Minibinder design against a winged helix-turn-helix regulator

The target was a winged helix-turn-helix transcriptional regulator from the DPANN group.

Target sequence: MKYVTPDEAYDYFLATLSNRNRIKILNLLLEGQKNVTELTKAVGVDQSTISNNLARLKSCGFVTMKPNGKERIYIINKETTEPLMRLINIHTKKYCIECIKRDKKK

Starting binder sequence: SEDNDEAADPLQQILNAGERVESLFTTPDQKKLFKKLRKQAKKVIKALRGNEGPSEKLIKAAIPVAIGLASLIIQARMEHQN

Folding the sequences together gives this model.
């Protein structure tokens, strides 16, 4: 009999989040809701790339979209994704900095 | 430590969300997974708030539990489209 372990759930979710632009988008949305233009400017890639990554995040439930007139407003899923990203950022900010510094020394 | 309290709060938030939507876990697999993740989350939160070990290890243990709970909640919500 096979139980679903925290590691299996972790691996599944990490595979979904394993994209630098999607992580940048999620961290920007921690600051508050944003439209596609704001995210495009902040991430610094073309708008089609931002729109595609937003569509994937929305379809997977990491963000929600609310129309506001002609624009689409994206909001991080506050129930799950927001606290999850805050927890991850605590770890990487405090405990991954040494690993990053070592890698940069090469 | 202060880092332990900061980490316990978001895990607690996700656990609370899971408890609020427990009725959406309709399959045996979903119910079994939530029961396991809730038990693990409570243990990790207690350890974090009680400073029961090195902060790095406790916070690392919290991450997979939080991911599992978040994934389960998101899937359940999308299946019910409420």
């Amino acid at each position: 009999m096979k139980y679903v372990t925290p590691d299996e759930a972790y691996d599944y979710f990490l595979a979904t989040l394993s994209n630098r632009n999607r992580i940048k988008i999620l961290n920007l949305l921690l600051e508050g809701q944003k439209n596609v233009t704001e995210l495009t400017k902040a991430v610094g890639v073309d708008q089609s790339t931002i729109s595609n990554n937003l569509a994937r995040l929305k379809s997977c439930g990491f963000v929600t979209m609310k129309p506001n007139g002609k624009e689409r407003i994206y909001i991080i899923n506050k129930e799950t994704t927001e606290p999850l990203m805050r927890l991850i950022n605590i770890h990487t900010k405090k405990y991954c900095i040494e690993c990053i510094k070592r890698d940069k020394k090469k | 430590s202060e880092d332990n309290d900061e980490a316990a709060d978001p895990l607690q938030q996700i656990l609370n969300a899971g408890e609020r939507v427990e009725s959406l876990f309709t399959t045996p697999d979903q119910k079994k997974l939530f029961k396991k993740l809730r038990k693990q989350a409570k243990k990790v939160i207690k350890a974090l708030r009680g400073n029961e070990g090195p902060s790095e290890k406790l916070i690392k243990a919290a991450i997979p539990v939080a991911i599992g709970l978040a994934s389960l909640i998101i899937q359940a919500r999308m299946e019910h489209q409420n």

All structures and outcomes described here were computed predictions, and none came from an experiment.

Mutant 1. A7->L and P10->Y enlarged two residues of binder helix 1, where A7 had grazed target L87 and I90 and P10 had rested on target P83 and L87. Swapped into the starting design, the replacements severely impaired predicted binding. The binder could no longer be placed reliably on the target, possibly because the facing helices lay too close to admit the added bulk.

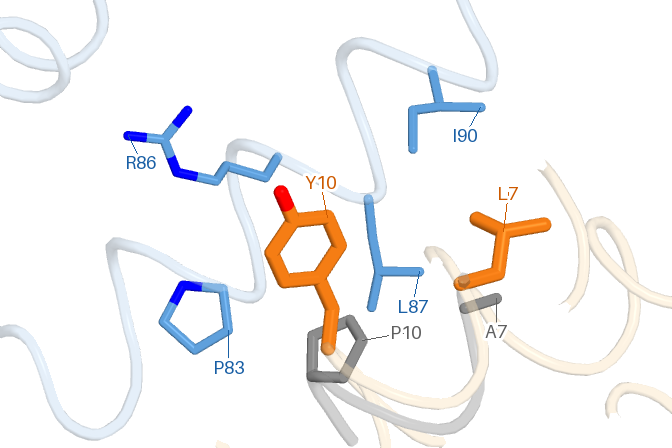
A7->L and P10->Y with target P83, R86, L87 and I90; old side chains are gray, new ones orange and target residues blue. Dashes in these pictures mark polar contacts in a single prediction; the text goes by what most predictions agree on, which may be fewer bonds.

Mutant 2. I59->N and A62->L changed binder helix 3, where I59 had touched target H91 and Y95 and A62 had touched target L87. Against the running best, the pair was predicted to make a much poorer binder. N59 hydrogen-bonded to target Y95 but left H91, and L62 stayed on target L87. Binder D3 lost its salt bridge to target K94, and binder E56 and K60 lost their packing, suggesting that this end of the interface had loosened.

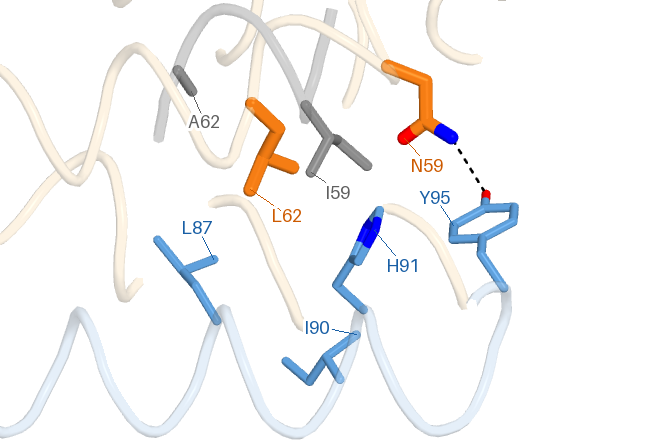
I59->N and A62->L with target L87, I90, H91 and Y95.

Mutant 3. A7->V and I73->L replaced an alanine lying lightly against target L87 and I90 and a helix 3 isoleucine touching target T80. Compared with the running best, they were predicted to reduce affinity sharply. No dependable model of the complex emerged, so contacts could not explain why such modest changes cost so much.

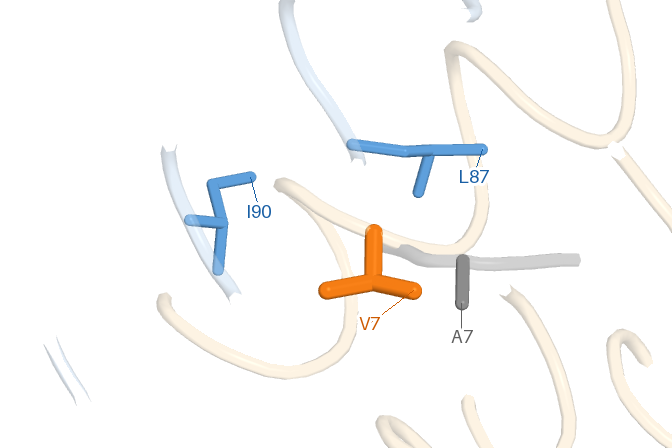
A7->V with target L87 and I90.

Mutant 4. A17->Y and R20->H altered the helix 1 residues facing target E79, which A17 had touched and R20 had held in a salt bridge. In the prediction, this binder fell far short of the running best, and its position on the target was uncertain. Histidine, shorter than arginine and mostly neutral, probably could not sustain the bridge, and tyrosine may have crowded the site.

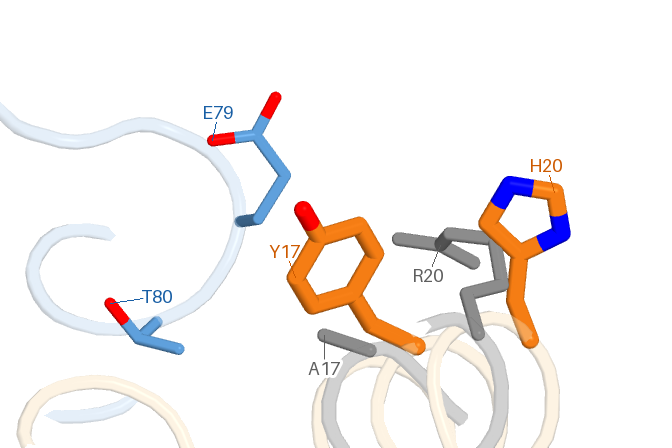
A17->Y and R20->H with target E79 and T80.

Mutant 5. E56->M and R77->H lay at opposite ends of helix 3, where E56 had leaned on target Y95 and R77 had formed a salt bridge with target E79. The mutant was expected to lose a great deal of affinity, and no reliable bound arrangement was found. Removing a positive partner of target E79 was a plausible cause, although the methionine could also have contributed.

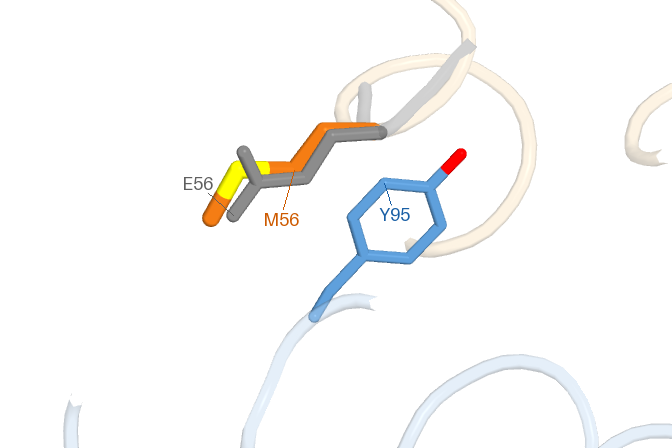
E56->M with target Y95, the mutant overlaid on the earlier design's pose.

Mutant 6. D29->A and E56->Q removed two negative charges: D29, in helix 2, had made no lasting target contact, while E56 had lain against target Y95. For this binder, the pair helped predicted binding, and the mutant became the running best. A29 met target P6, and Q56 stayed on target Y95 while adding a backbone hydrogen bond to it. A small nonpolar side chain may have suited the proline ring better than aspartate, but either replacement could have supplied the gain.

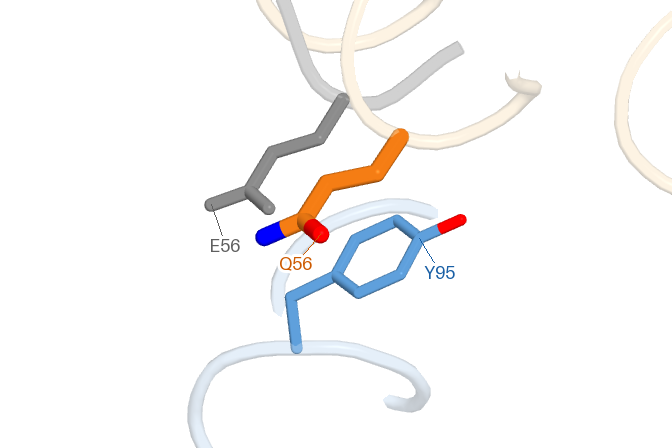
E56->Q with target Y95.

Mutant 7. A70->V and I74->F enlarged helix 3 residues, of which A70 had touched target T80 and I74 had touched target F13, G61 and T80. Introduced into the running best, they weakened modelled binding. V70 additionally reached target F13 and L84, and F74 reached target C60 and F62. However, binder I67 left target L84, and binder Q75 lost a hydrogen bond to the backbone of target V4. The extra volume probably displaced neighbors that already fitted.

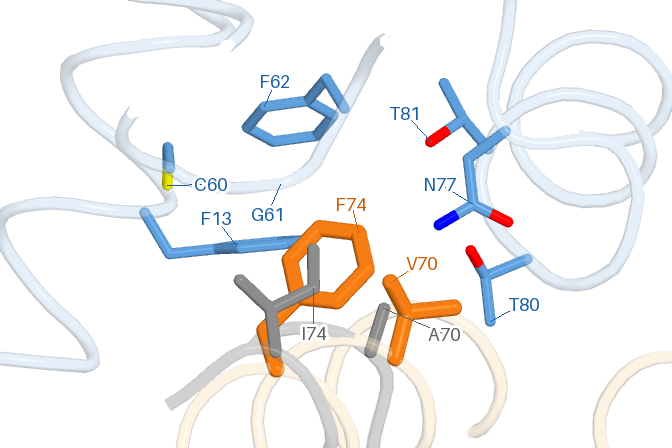
A70->V and I74->F with target F13, C60, G61, F62, N77, T80 and T81.

Mutant 8. P10->A and I63->T replaced a proline set against target P83 and L87 and a helix 3 isoleucine set against target L87 and H91. The result was predicted to be a poorer binder than the running best. A10 kept target P83 and T63 hydrogen-bonded to target H91, but both let go of target L87. New contacts with target I90 and K94 apparently did not make up for thinner packing in the hydrophobic center.

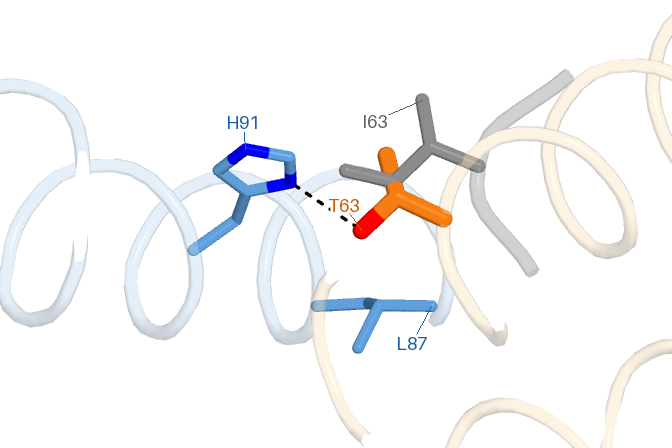
I63->T with target L87 and H91.

Mutant 9. P10->W and A17->R put large side chains into helix 1, where P10 had contacted target P83 and L87 and A17 had contacted target E79. Relative to the running best, they greatly reduced computed affinity. W10 lay on target P83 and R86. R17 formed a salt bridge with target E79, but binder R20 lost its own, and binder I63 moved off target L87 toward I88. The bulk may have shifted the helices while merely exchanging one bridge for another.

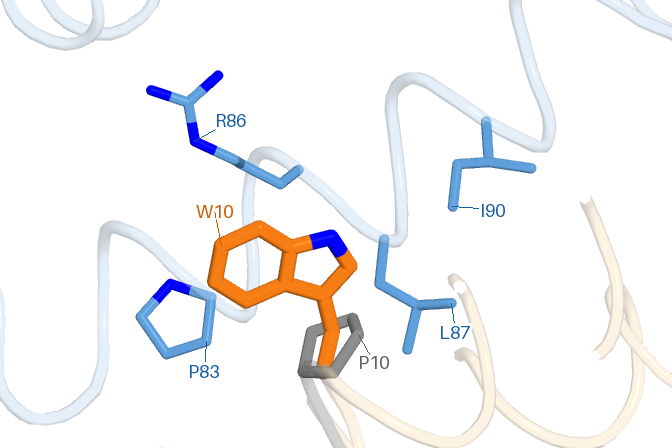
P10->W with target P83, R86, L87 and I90.

Mutant 10. K60->A and A70->V changed helix 3, where K60 had only brushed target H91 and A70 had sat on target T80. This binder was predicted to underperform the running best by a wide margin. A60 remained at the fringe of target H91, and V70 added target F13 and L84. Binder I67, I74 and Q75 lost contact with target L84, F13 and V4, respectively. The resemblance to mutant 7 suggested crowding by valine, though losing the lysine may also have mattered.

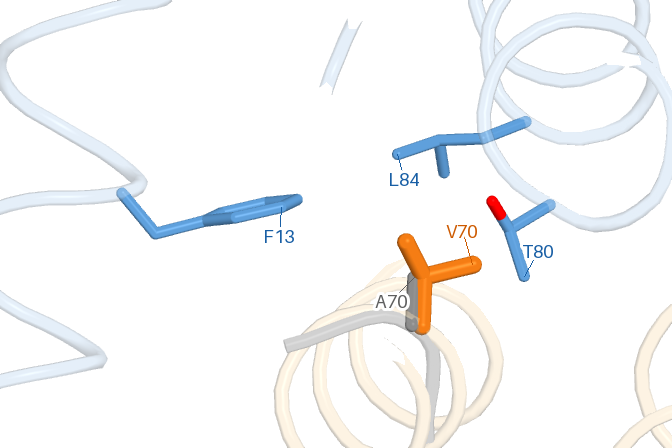
A70->V with target F13, T80 and L84.

Mutant 11. P10->N and L33->R replaced the proline on target P83 and L87 and a helix 2 leucine that had scarcely reached target P6. The mutant was predicted to gain affinity and became the running best. N10 kept target P83, while R33 settled against target P6 and formed a salt bridge with target D7. Binder D3, E6 and I59 all gained target I90, although binder Q56 lost its backbone hydrogen bond. The new charge pair was a likely benefit, but its effect could not be separated from that of the compact asparagine.

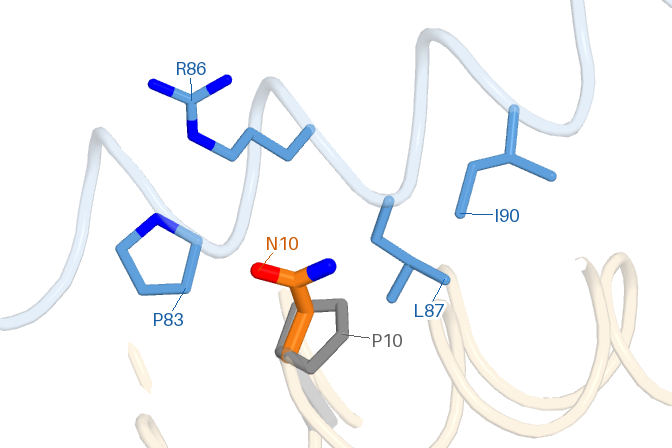
P10->N with target P83, R86, L87 and I90.

Mutant 12. Q13->F and Q56->L exchanged two glutamines for hydrophobic residues; Q13, in helix 1, had touched target P83, and Q56 had touched target Y95. Placed in the running best, they strongly impaired predicted binding. Binder F13 found no partner beyond target P83, and L56 had no persistent contact. Binder I59, I67 and Q75 lost target I90, L14 and V4, respectively. These peripheral positions may have been better served by polar side chains.

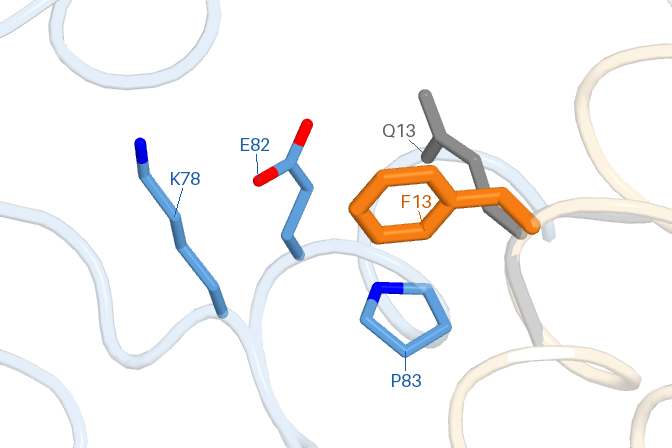
Q13->F with target K78, E82 and P83, the old binder overlaid on the new pose.

Mutant 13. K60->I and A70->L altered helix 3, where K60 now rested on target H91 and A70 on target F13 and T80. Against the running best, they left a far poorer binder in the prediction. I60 kept target H91, L70 added target L84, and binder I74 gained target C60. Meanwhile, binder R33 lost its bridge to target D7, and binder L72 and I73 left target P6 and T80, respectively. Leucine plausibly acted as a wedge where alanine had allowed a close approach.

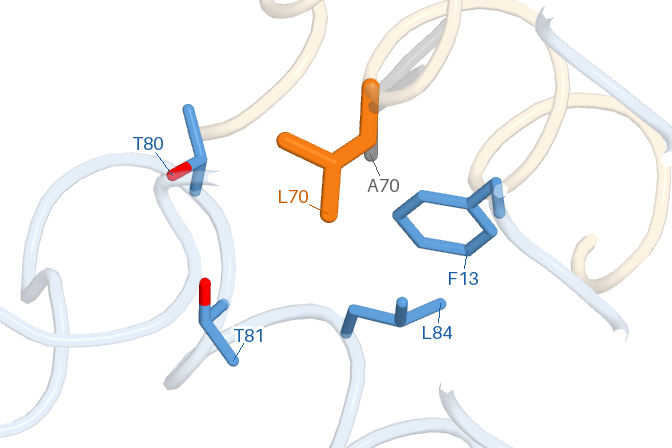
A70->L with target F13, T80, T81 and L84.

Mutant 14. E6->W and G68->V replaced a helix 1 glutamate touching target I90 and a helix 3 glycine just within reach of target Y10. As modelled, this binder underperformed the running best. W6 covered target R86 and I90, and V68 met target Y10, but binder A29 and R33 came off target P6 and binder A70 came off target F13. Either larger side chain might have tilted helix 2 away from the target.

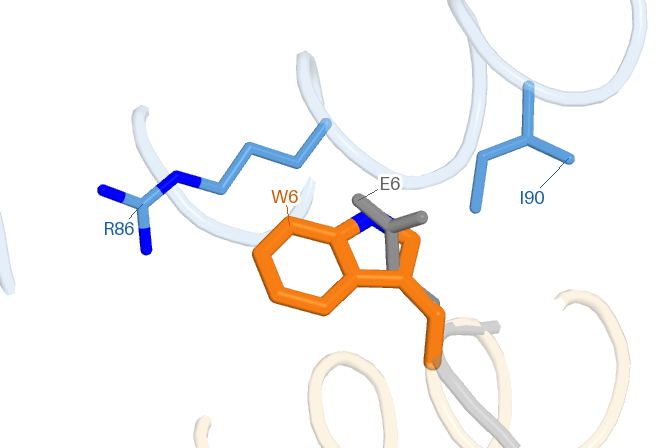
E6->W with target R86 and I90.

Mutant 15. R33->Y and A70->E replaced the arginine that had touched target P6 and paired with target D7, and the alanine against target F13 and T80. The mutant was expected to lose affinity. Y33 kept target P6 without the salt bridge, and binder L72 left that proline. E70 hydrogen-bonded to target T80 and T81 and reached target L84. Those bonds probably did not repay the lost bridge and the cost of burying a charge beside hydrophobic residues.

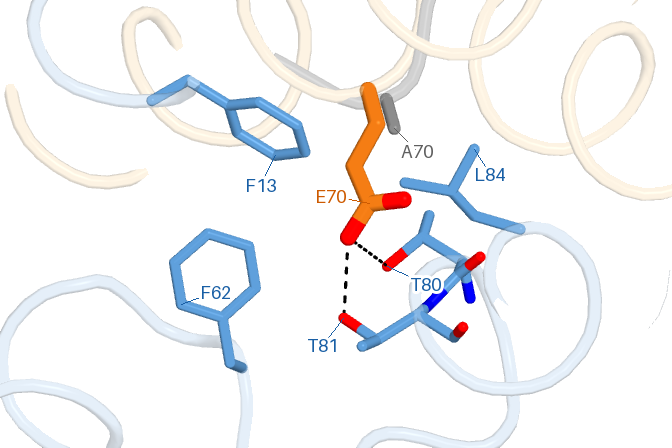
A70->E with target F13, F62, T80, T81 and L84.

Mutant 16. Q13->E and Q56->S changed the glutamines lying on target P83 and Y95, respectively. For this binder, the pair was roughly neutral for predicted binding and was not carried forward. E13 and S56 kept the same partners. Set beside mutant 12, this suggested that polarity mattered more at these positions than the exact side chain.

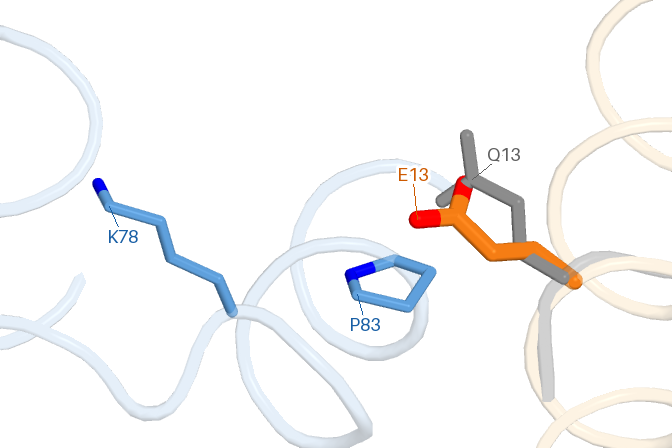
Q13->E with target K78 and P83.

The best design overall was mutant 11, which carried P10->N, D29->A, L33->R and E56->Q. It was predicted to bind far better than the starting design, and its interface was modelled with confidence.

Final binder sequence: SEDNDEAADNLQQILNAGERVESLFTTPAQKKRFKKLRKQAKKVIKALRGNEGPSQKLIKAAIPVAIGLASLIIQARMEHQN

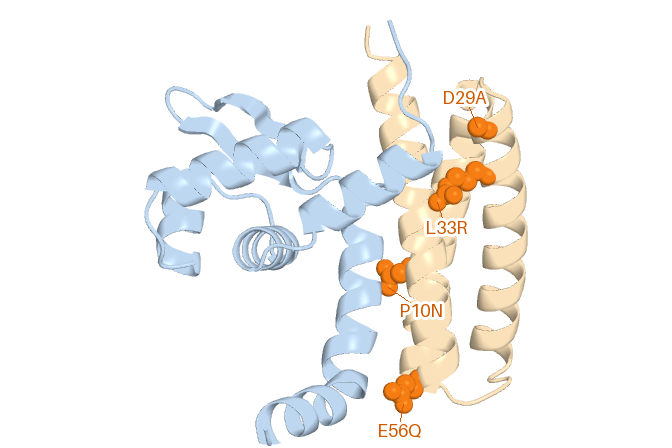
The whole final complex, with the target pale blue, the binder pale orange and the side chains that differ from the start as orange spheres.

The predictions favored a closely fitted hydrophobic center. Binder I59, A62, I63, I67, A70, I73 and I74 on helix 3, joined by I14 on helix 1, covered a target surface that included Y10, F13, L14, T80, L84, L87 and H91. Mutants with polar residues at binder 59 or 63 fared worse despite new hydrogen bonds, as did every mutant that enlarged binder A7, A17 or A70 or placed an aromatic ring at position 10. Because replacements always came in pairs, these preferences for single positions remained inferences.

Around that center, the predictions favored complementary charges: binder R20 and R77 with target E79, binder D3 with target K94, and binder R33 with target D7. They also favored a compact residue such as asparagine at binder 10, polar residues at binder 13 and 56, and a hold on the target's N-terminal region, with binder A29, R33 and L72 against target P6 and binder Q75 bonded to the backbone of target V4. The changes to avoid were those that gave up a salt bridge, made the rim greasy at binder 13 and 56, or gained local contacts through bulk at the expense of existing ones.